Biochemist: How does the starting design, an 86-residue minibinder, sit on its target, a YbjN domain-containing protein from Cyanophyceae?

The target sequence is: MSSRLESDIVQMLNEDGWNLVPDKKQGLYVTSFEGENGIYQLYLNVMNLDNQLLITYSYIPIKSPKDKIAAVALLLNKINRELYFGNFEIDYTNGEIAFRNGMHFLGEEFTKYMAVNTISSCAFTVDKYFPAIKFLINTKISPEDALKQVKRDRSSP

The starting design is: MKTVTIEMTLKDLKKVVKAMKDVLKDKGSELVKFEYGGDLLAYYSDKTQKFVVVIFDPDDMDKNVELYLTEKEYEKIIKIFEKYLN

Predicted starting complex, target first:
């Protein structure tokens, strides 16, 4: 059951052009996404425990140095408060930064649009916020000033 | 002394002038990506109460130059750039 559902989801996404391939070492699917601001690896995992879950995630393609981790965490929290879905996280042990997005679904109600929206949200959110994270890591810019780089033409808080 | 070298087209320079003027007006932030590589970030820093221009190396974002400028200094740089557009 989970193998068939996973296969259906991957087929739907690959028909949409996502080019997901299995990663045997991690037991999940991977693809590459080239955005406006960088190139990202996207990961897809289908979990069939008590609920059917589609989890997508990606890493910011740079790690935070140790002395920037607290500032990055603050920036990521400010970003997460603006998001409707998904969240950024940072691993304090190695500076690794990830975005995670997921959905719970009933297998019979699952649609291509749900799968595409989940992976697209992951891809575009990482690309949208990567510049702010990159500037914070690479310059003396403050978290608040770095967030200003993200366009303000969307709806107010 | 640090240096970063950027190859700028006239189109790039027009973008820089527009970005810097927008930041002067709204005290926000603007990024310009150059045609031949490298970036310029302009923003107003609430923390330092200065306008900031950051120029990134085309090959290494860790290699950059940050200029902290009073409003007068920032406006003077805009005027210098406008001179080359005319």

Structural biologist: The complexes are computed models, and every binding outcome is a prediction from them, not a measurement. The binder lays four strands against the target. Its L31, L41 and F56 gather around target F135, while its Y43 rests on target I141 and D145. Binder Y44, N64 and E66 hydrogen-bond to target K148, N138 and K140, respectively.

Biochemist: Binder L31 touches target F135, and E66 lies against target T139 and K140, bonding to the K140 backbone. Should I expect L31V/E66N to boost binding?

Structural biologist: No, expect a decline. The variant has no reliable modelled placement. Shortening both side chains may loosen both patches, but their effects can't be separated.

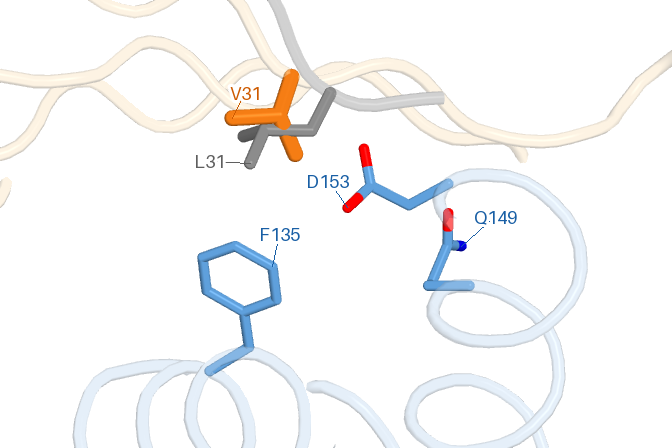
L31V near target F135, Q149 and D153, with the old side chain gray, the new one orange and target residues blue. Here and below, any dashes link polar atoms that lie close in one sampled model; some don't hold up in repeat predictions, and the text doesn't count them.

Biochemist: Binder K47, in a loop, only grazes target S142 and D145. Does K47M make a better or a worse binder?

Structural biologist: Neither; predicted binding stays comparable. Methionine is just as peripheral, so the charge here probably matters little. The starting design stays.

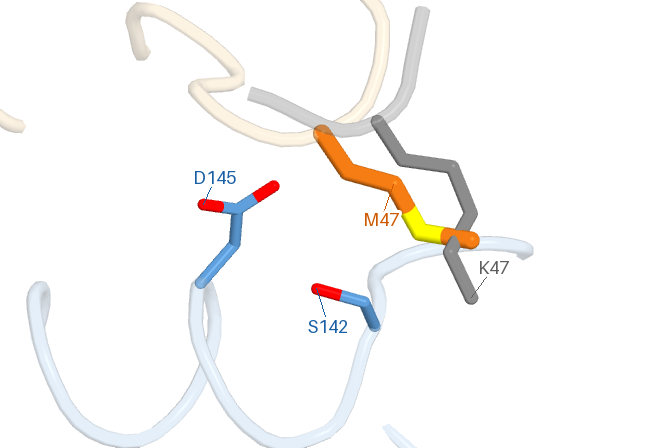
K47M beside target S142 and D145.

Biochemist: Binder Y68, on the fourth strand, brushes target K140. What is the expected effect of Y68R?

Structural biologist: It is expected to diminish binding, and no clear pose emerges. Arginine might repel the target lysine, or tyrosine might support the binder's own sheet.

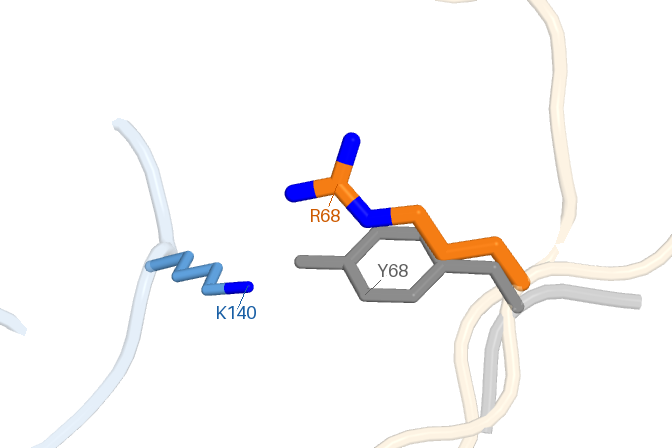
Y68R beside target K140.

Biochemist: Could L31A/E66Y, replacing the leucine on target F135 and the glutamate on target T139 and K140, weaken the interaction?

Structural biologist: Yes, it likely weakens it. The placement is too uncertain to read contacts from. A bulky ring may fit poorly against that target loop, though the alanine could also contribute.

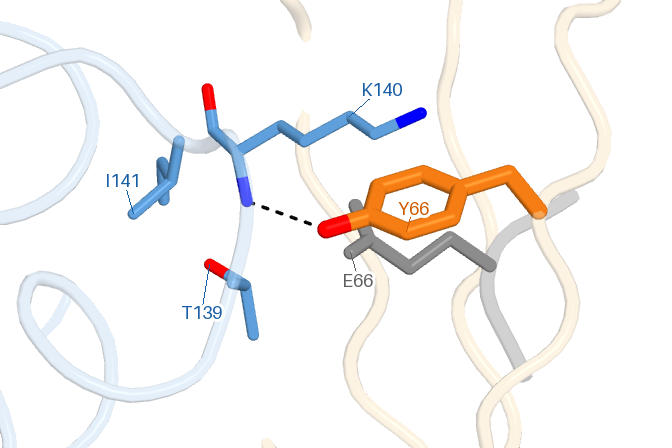
E66Y with target T139, K140 and I141.

Biochemist: What is the expected affinity change for E66T alone, replacing the fourth-strand residue that bonds to the target's K140 backbone?

Structural biologist: A predicted decrease, with no dependable pose. Threonine may be too short to keep that hydrogen bond, which seems to help in this version of the binder.

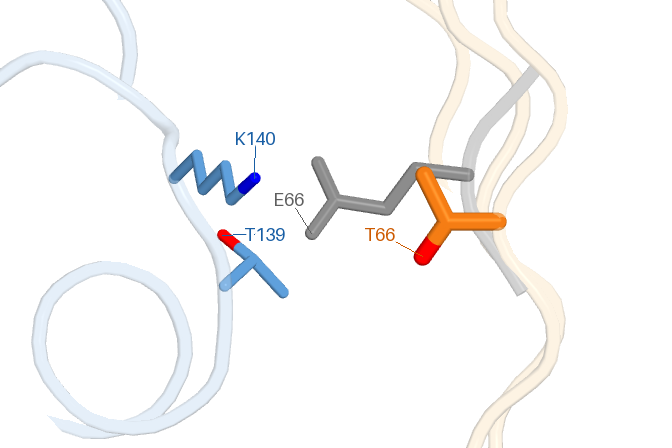
E66T with target T139 and K140.

Biochemist: Binder E66 bonds to target K140, while Y68 hardly reaches it. Should I expect E66L/Y68F to boost binding?

Structural biologist: No, expect a decline. The model doesn't settle on an arrangement. Neither new side chain can hydrogen-bond, which may matter beside exposed backbone, but neither substitution is isolated.

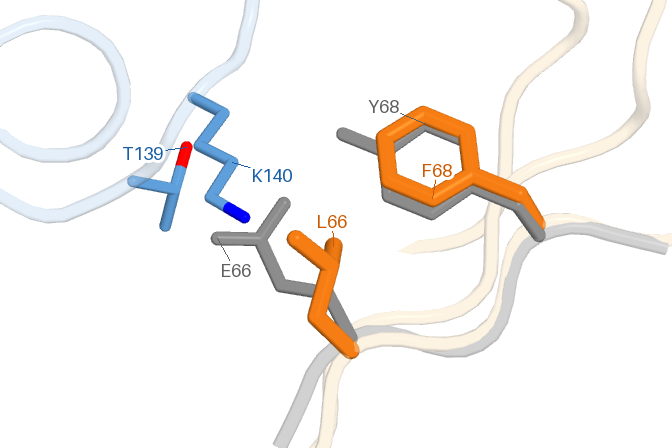
E66L/Y68F laid onto the earlier design's pose, with target T139 and K140.

Biochemist: Binder loop residue D62 makes only glancing contact with target N138. Is the binder better or worse with D62F?

Structural biologist: Worse, by prediction, and without a trustworthy pose. So slight a contact doesn't explain that; perhaps a large hydrophobic ring disturbs the binder's loop.

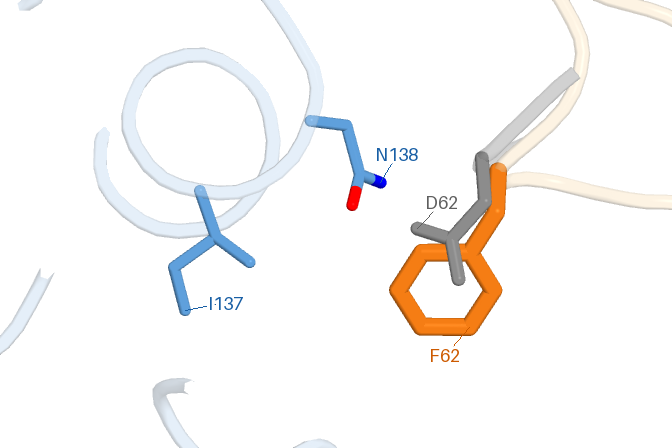
D62F near target I137 and N138.

Biochemist: Briefly, what is the expected effect of L31S, replacing the first-strand leucine that rests on target F135?

Structural biologist: It is expected to enhance binding, and this becomes the best design so far. Serine still touches F135 and adds a hydrogen bond to target Q149, so a small polar group may suit this border between aromatic and polar surface. Binder D39 gains a salt bridge to target K134, and binder S29 shifts its bond from Q149 to the target's D145 backbone. Binder S45 and D46 lose their respective links to D145 and K148.

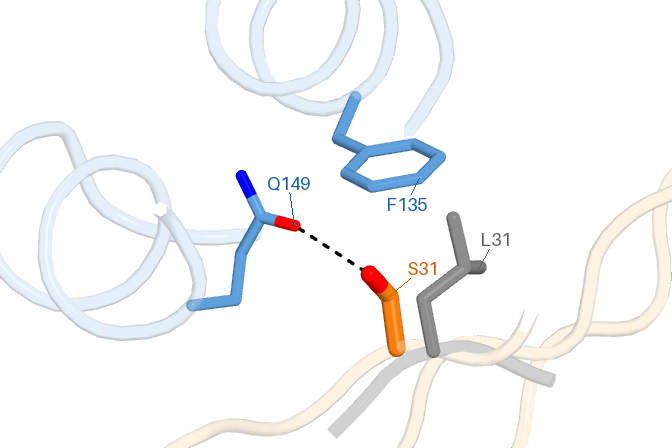
L31S with target F135 and Q149.

Biochemist: In that design, binder loop residue M61 nestles against target I62, F130 and K134, and its backbone bonds to target N138. Could M61L weaken the interaction?

Structural biologist: Yes, it likely does. Of those partners, leucine keeps only K134. Its branched shape may fit less well than flexible methionine, and gains elsewhere, including a salt bridge from binder D46 to target K148, apparently don't compensate.

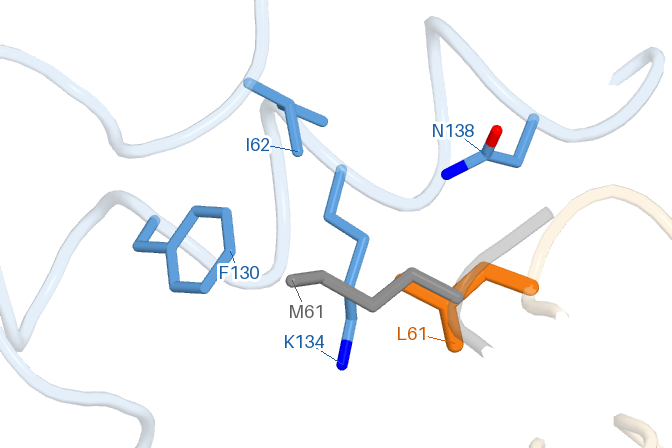
M61L among target I62, F130, K134 and N138.

Biochemist: Binder L41, on the second strand, sits against target F135 and I141. What affinity change is expected for L41F?

Structural biologist: A decrease is predicted, with no convincing placement. Phenylalanine is hydrophobic too, but is probably too large for this central spot.

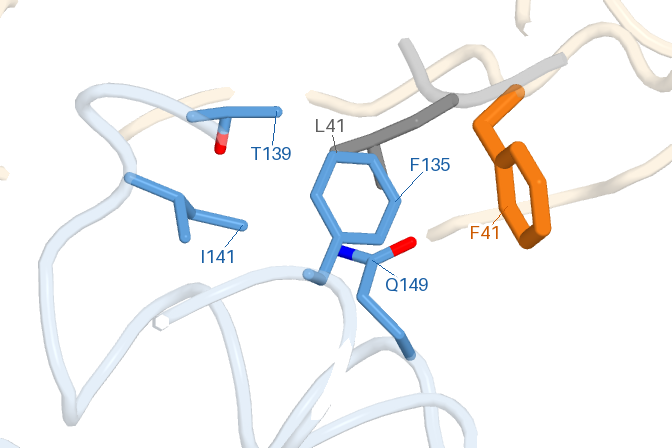
L41F among target F135, T139, I141 and Q149.

Biochemist: On the same strand, D39 forms a salt bridge with target K134 and touches F135. Should I expect D39E to boost binding?

Structural biologist: Yes, a large boost is likely, and D39E joins L31S in the best design so far. Glutamate keeps both contacts, and its extra methylene may let the pair of charges meet while the binder settles more comfortably. Consistent with that, binder K27 gains a backbone hydrogen bond to target K148, and binder S29 trades its D145 bond for bonds to target Q149.

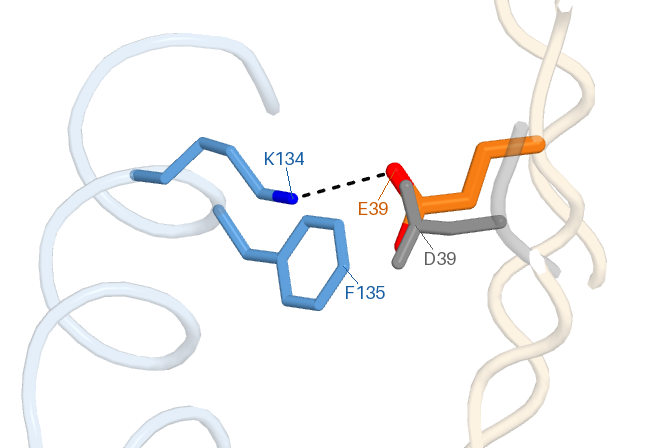
D39E with target K134 and F135.

Biochemist: Binder S29 now lies against target K148 and Q149, bonding to Q149 and, through backbone, to K151 as well. Binder D62 skims target N138. Does S29A/D62T make a better or a worse binder?

Structural biologist: A better one, by prediction, so both substitutions carry forward. Alanine keeps the packing without those hydrogen bonds, and threonine still only skims N138. Binder K33 and L41 also lose contacts with target N37 and Q149, respectively. The contacts don't explain the gain, and neither substitution can take sole credit.

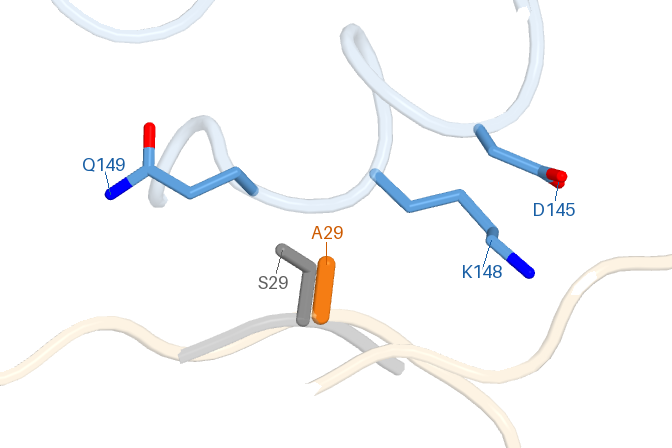
S29A with target D145, K148 and Q149.

Biochemist: Binder E66 lies along target T139 and K140 here, with its bond to the K140 backbone. What is the expected effect of E66K?

Structural biologist: It is expected to diminish binding sharply. Lysine keeps only the T139 contact, and binder Y44 and D46 lose backbone hydrogen bonds to target K148 and D145. Repulsion from K140 plausibly unsettles the wider interface.

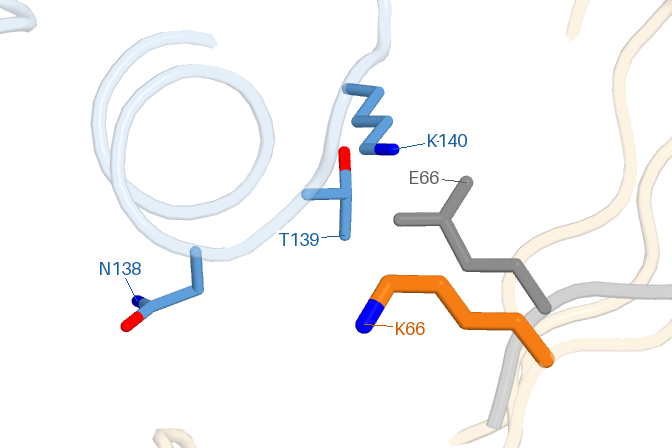
E66K with target N138, T139 and K140.

Biochemist: Binder M61 now touches target K134 and F135. Could M61S weaken the interaction?

Structural biologist: Unlikely; it should stay similar. Serine exchanges that packing for a hydrogen bond to target N138, and binder K33 gains one to target N37. Leucine's side chain can't make such a trade, which may explain the difference. The best design so far keeps methionine.

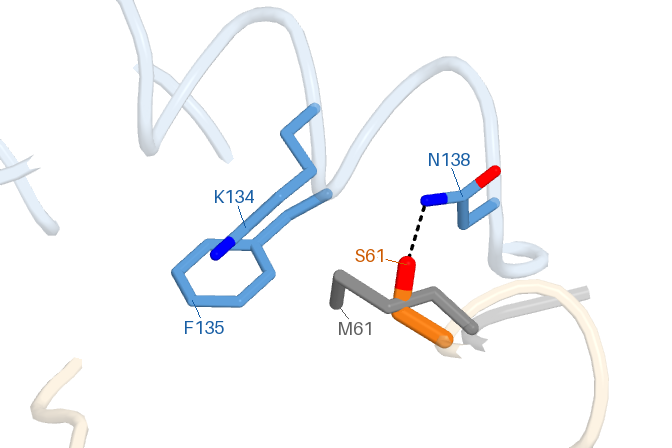
M61S with target K134, F135 and N138.

Biochemist: Binder E30, on the first strand, forms a salt bridge with target K151. What is the expected affinity change for E30D?

Structural biologist: None to speak of in the prediction. Aspartate pairs with target R152 and R154 instead, and binder D26 and A29 also engage R152. These contacts near the target's chain end may be too exposed or mobile to add much, and E30 stays.

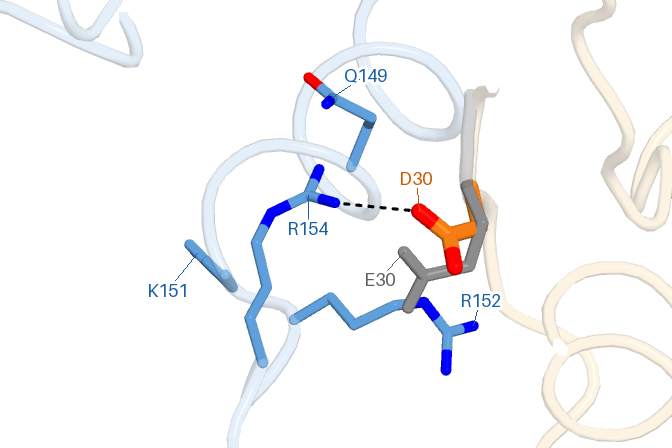
E30D with target Q149, K151, R152 and R154.

Biochemist: Binder Y44 makes a backbone hydrogen bond to target K148, and E66 contacts target T139 and K140. Should I expect Y44F/E66S to boost binding?

Structural biologist: No, expect no real change, and the pair isn't kept. Phenylalanine preserves the backbone bond, which needs no hydroxyl. Serine has no lasting target contact, so E66's contacts seem dispensable in this design, unless Y44F offsets their loss.

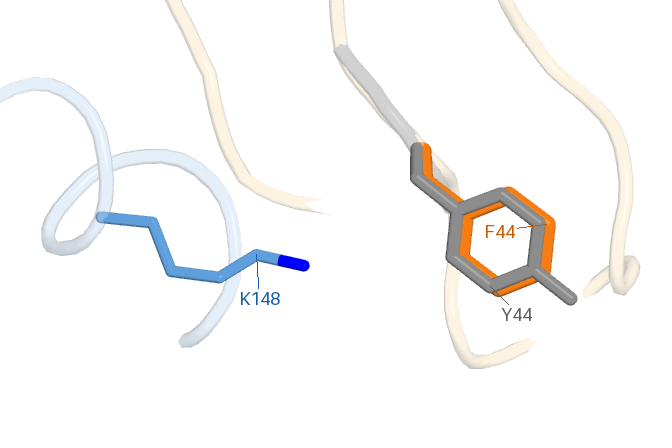
Y44F beside target K148.

Biochemist: Which design is best overall?

Structural biologist: The one carrying S29A/L31S/D39E/D62T. It has a confidently modelled interface and is predicted to bind far better than the start.

Its sequence is: MKTVTIEMTLKDLKKVVKAMKDVLKDKGAESVKFEYGGELLAYYSDKTQKFVVVIFDPDDMTKNVELYLTEKEYEKIIKIFEKYLN

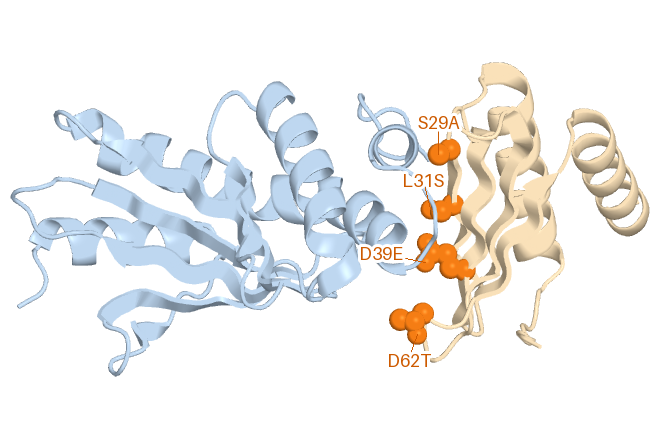
The whole final complex, with the target pale blue, the binder pale orange and side chains that differ from the start as orange spheres.

Biochemist: So what does this target want from a binder?

Structural biologist: The predictions favor a snug hydrophobic center, with binder L41 and F56 on target F135 and binder Y43 on target I141. Beside it, they favor a small polar serine at binder position 31 and, especially, glutamate at 39 to reach target K134. Alanine at 29 and threonine at 62 are favored as a pair. Hydrogen bonds involving backbone, from binder K27 and Y44 to target K148 and from binder N64 to target N138, line the edges.

Binder position 61 accepts methionine or serine. Glutamate is the best-supported choice at 66, although serine is tolerated alongside Y44F in the improved design. The predictions argue against phenylalanine at 41 or 62, leucine at 61, threonine at 66, and positive charge at 66 or 68 beside target K140.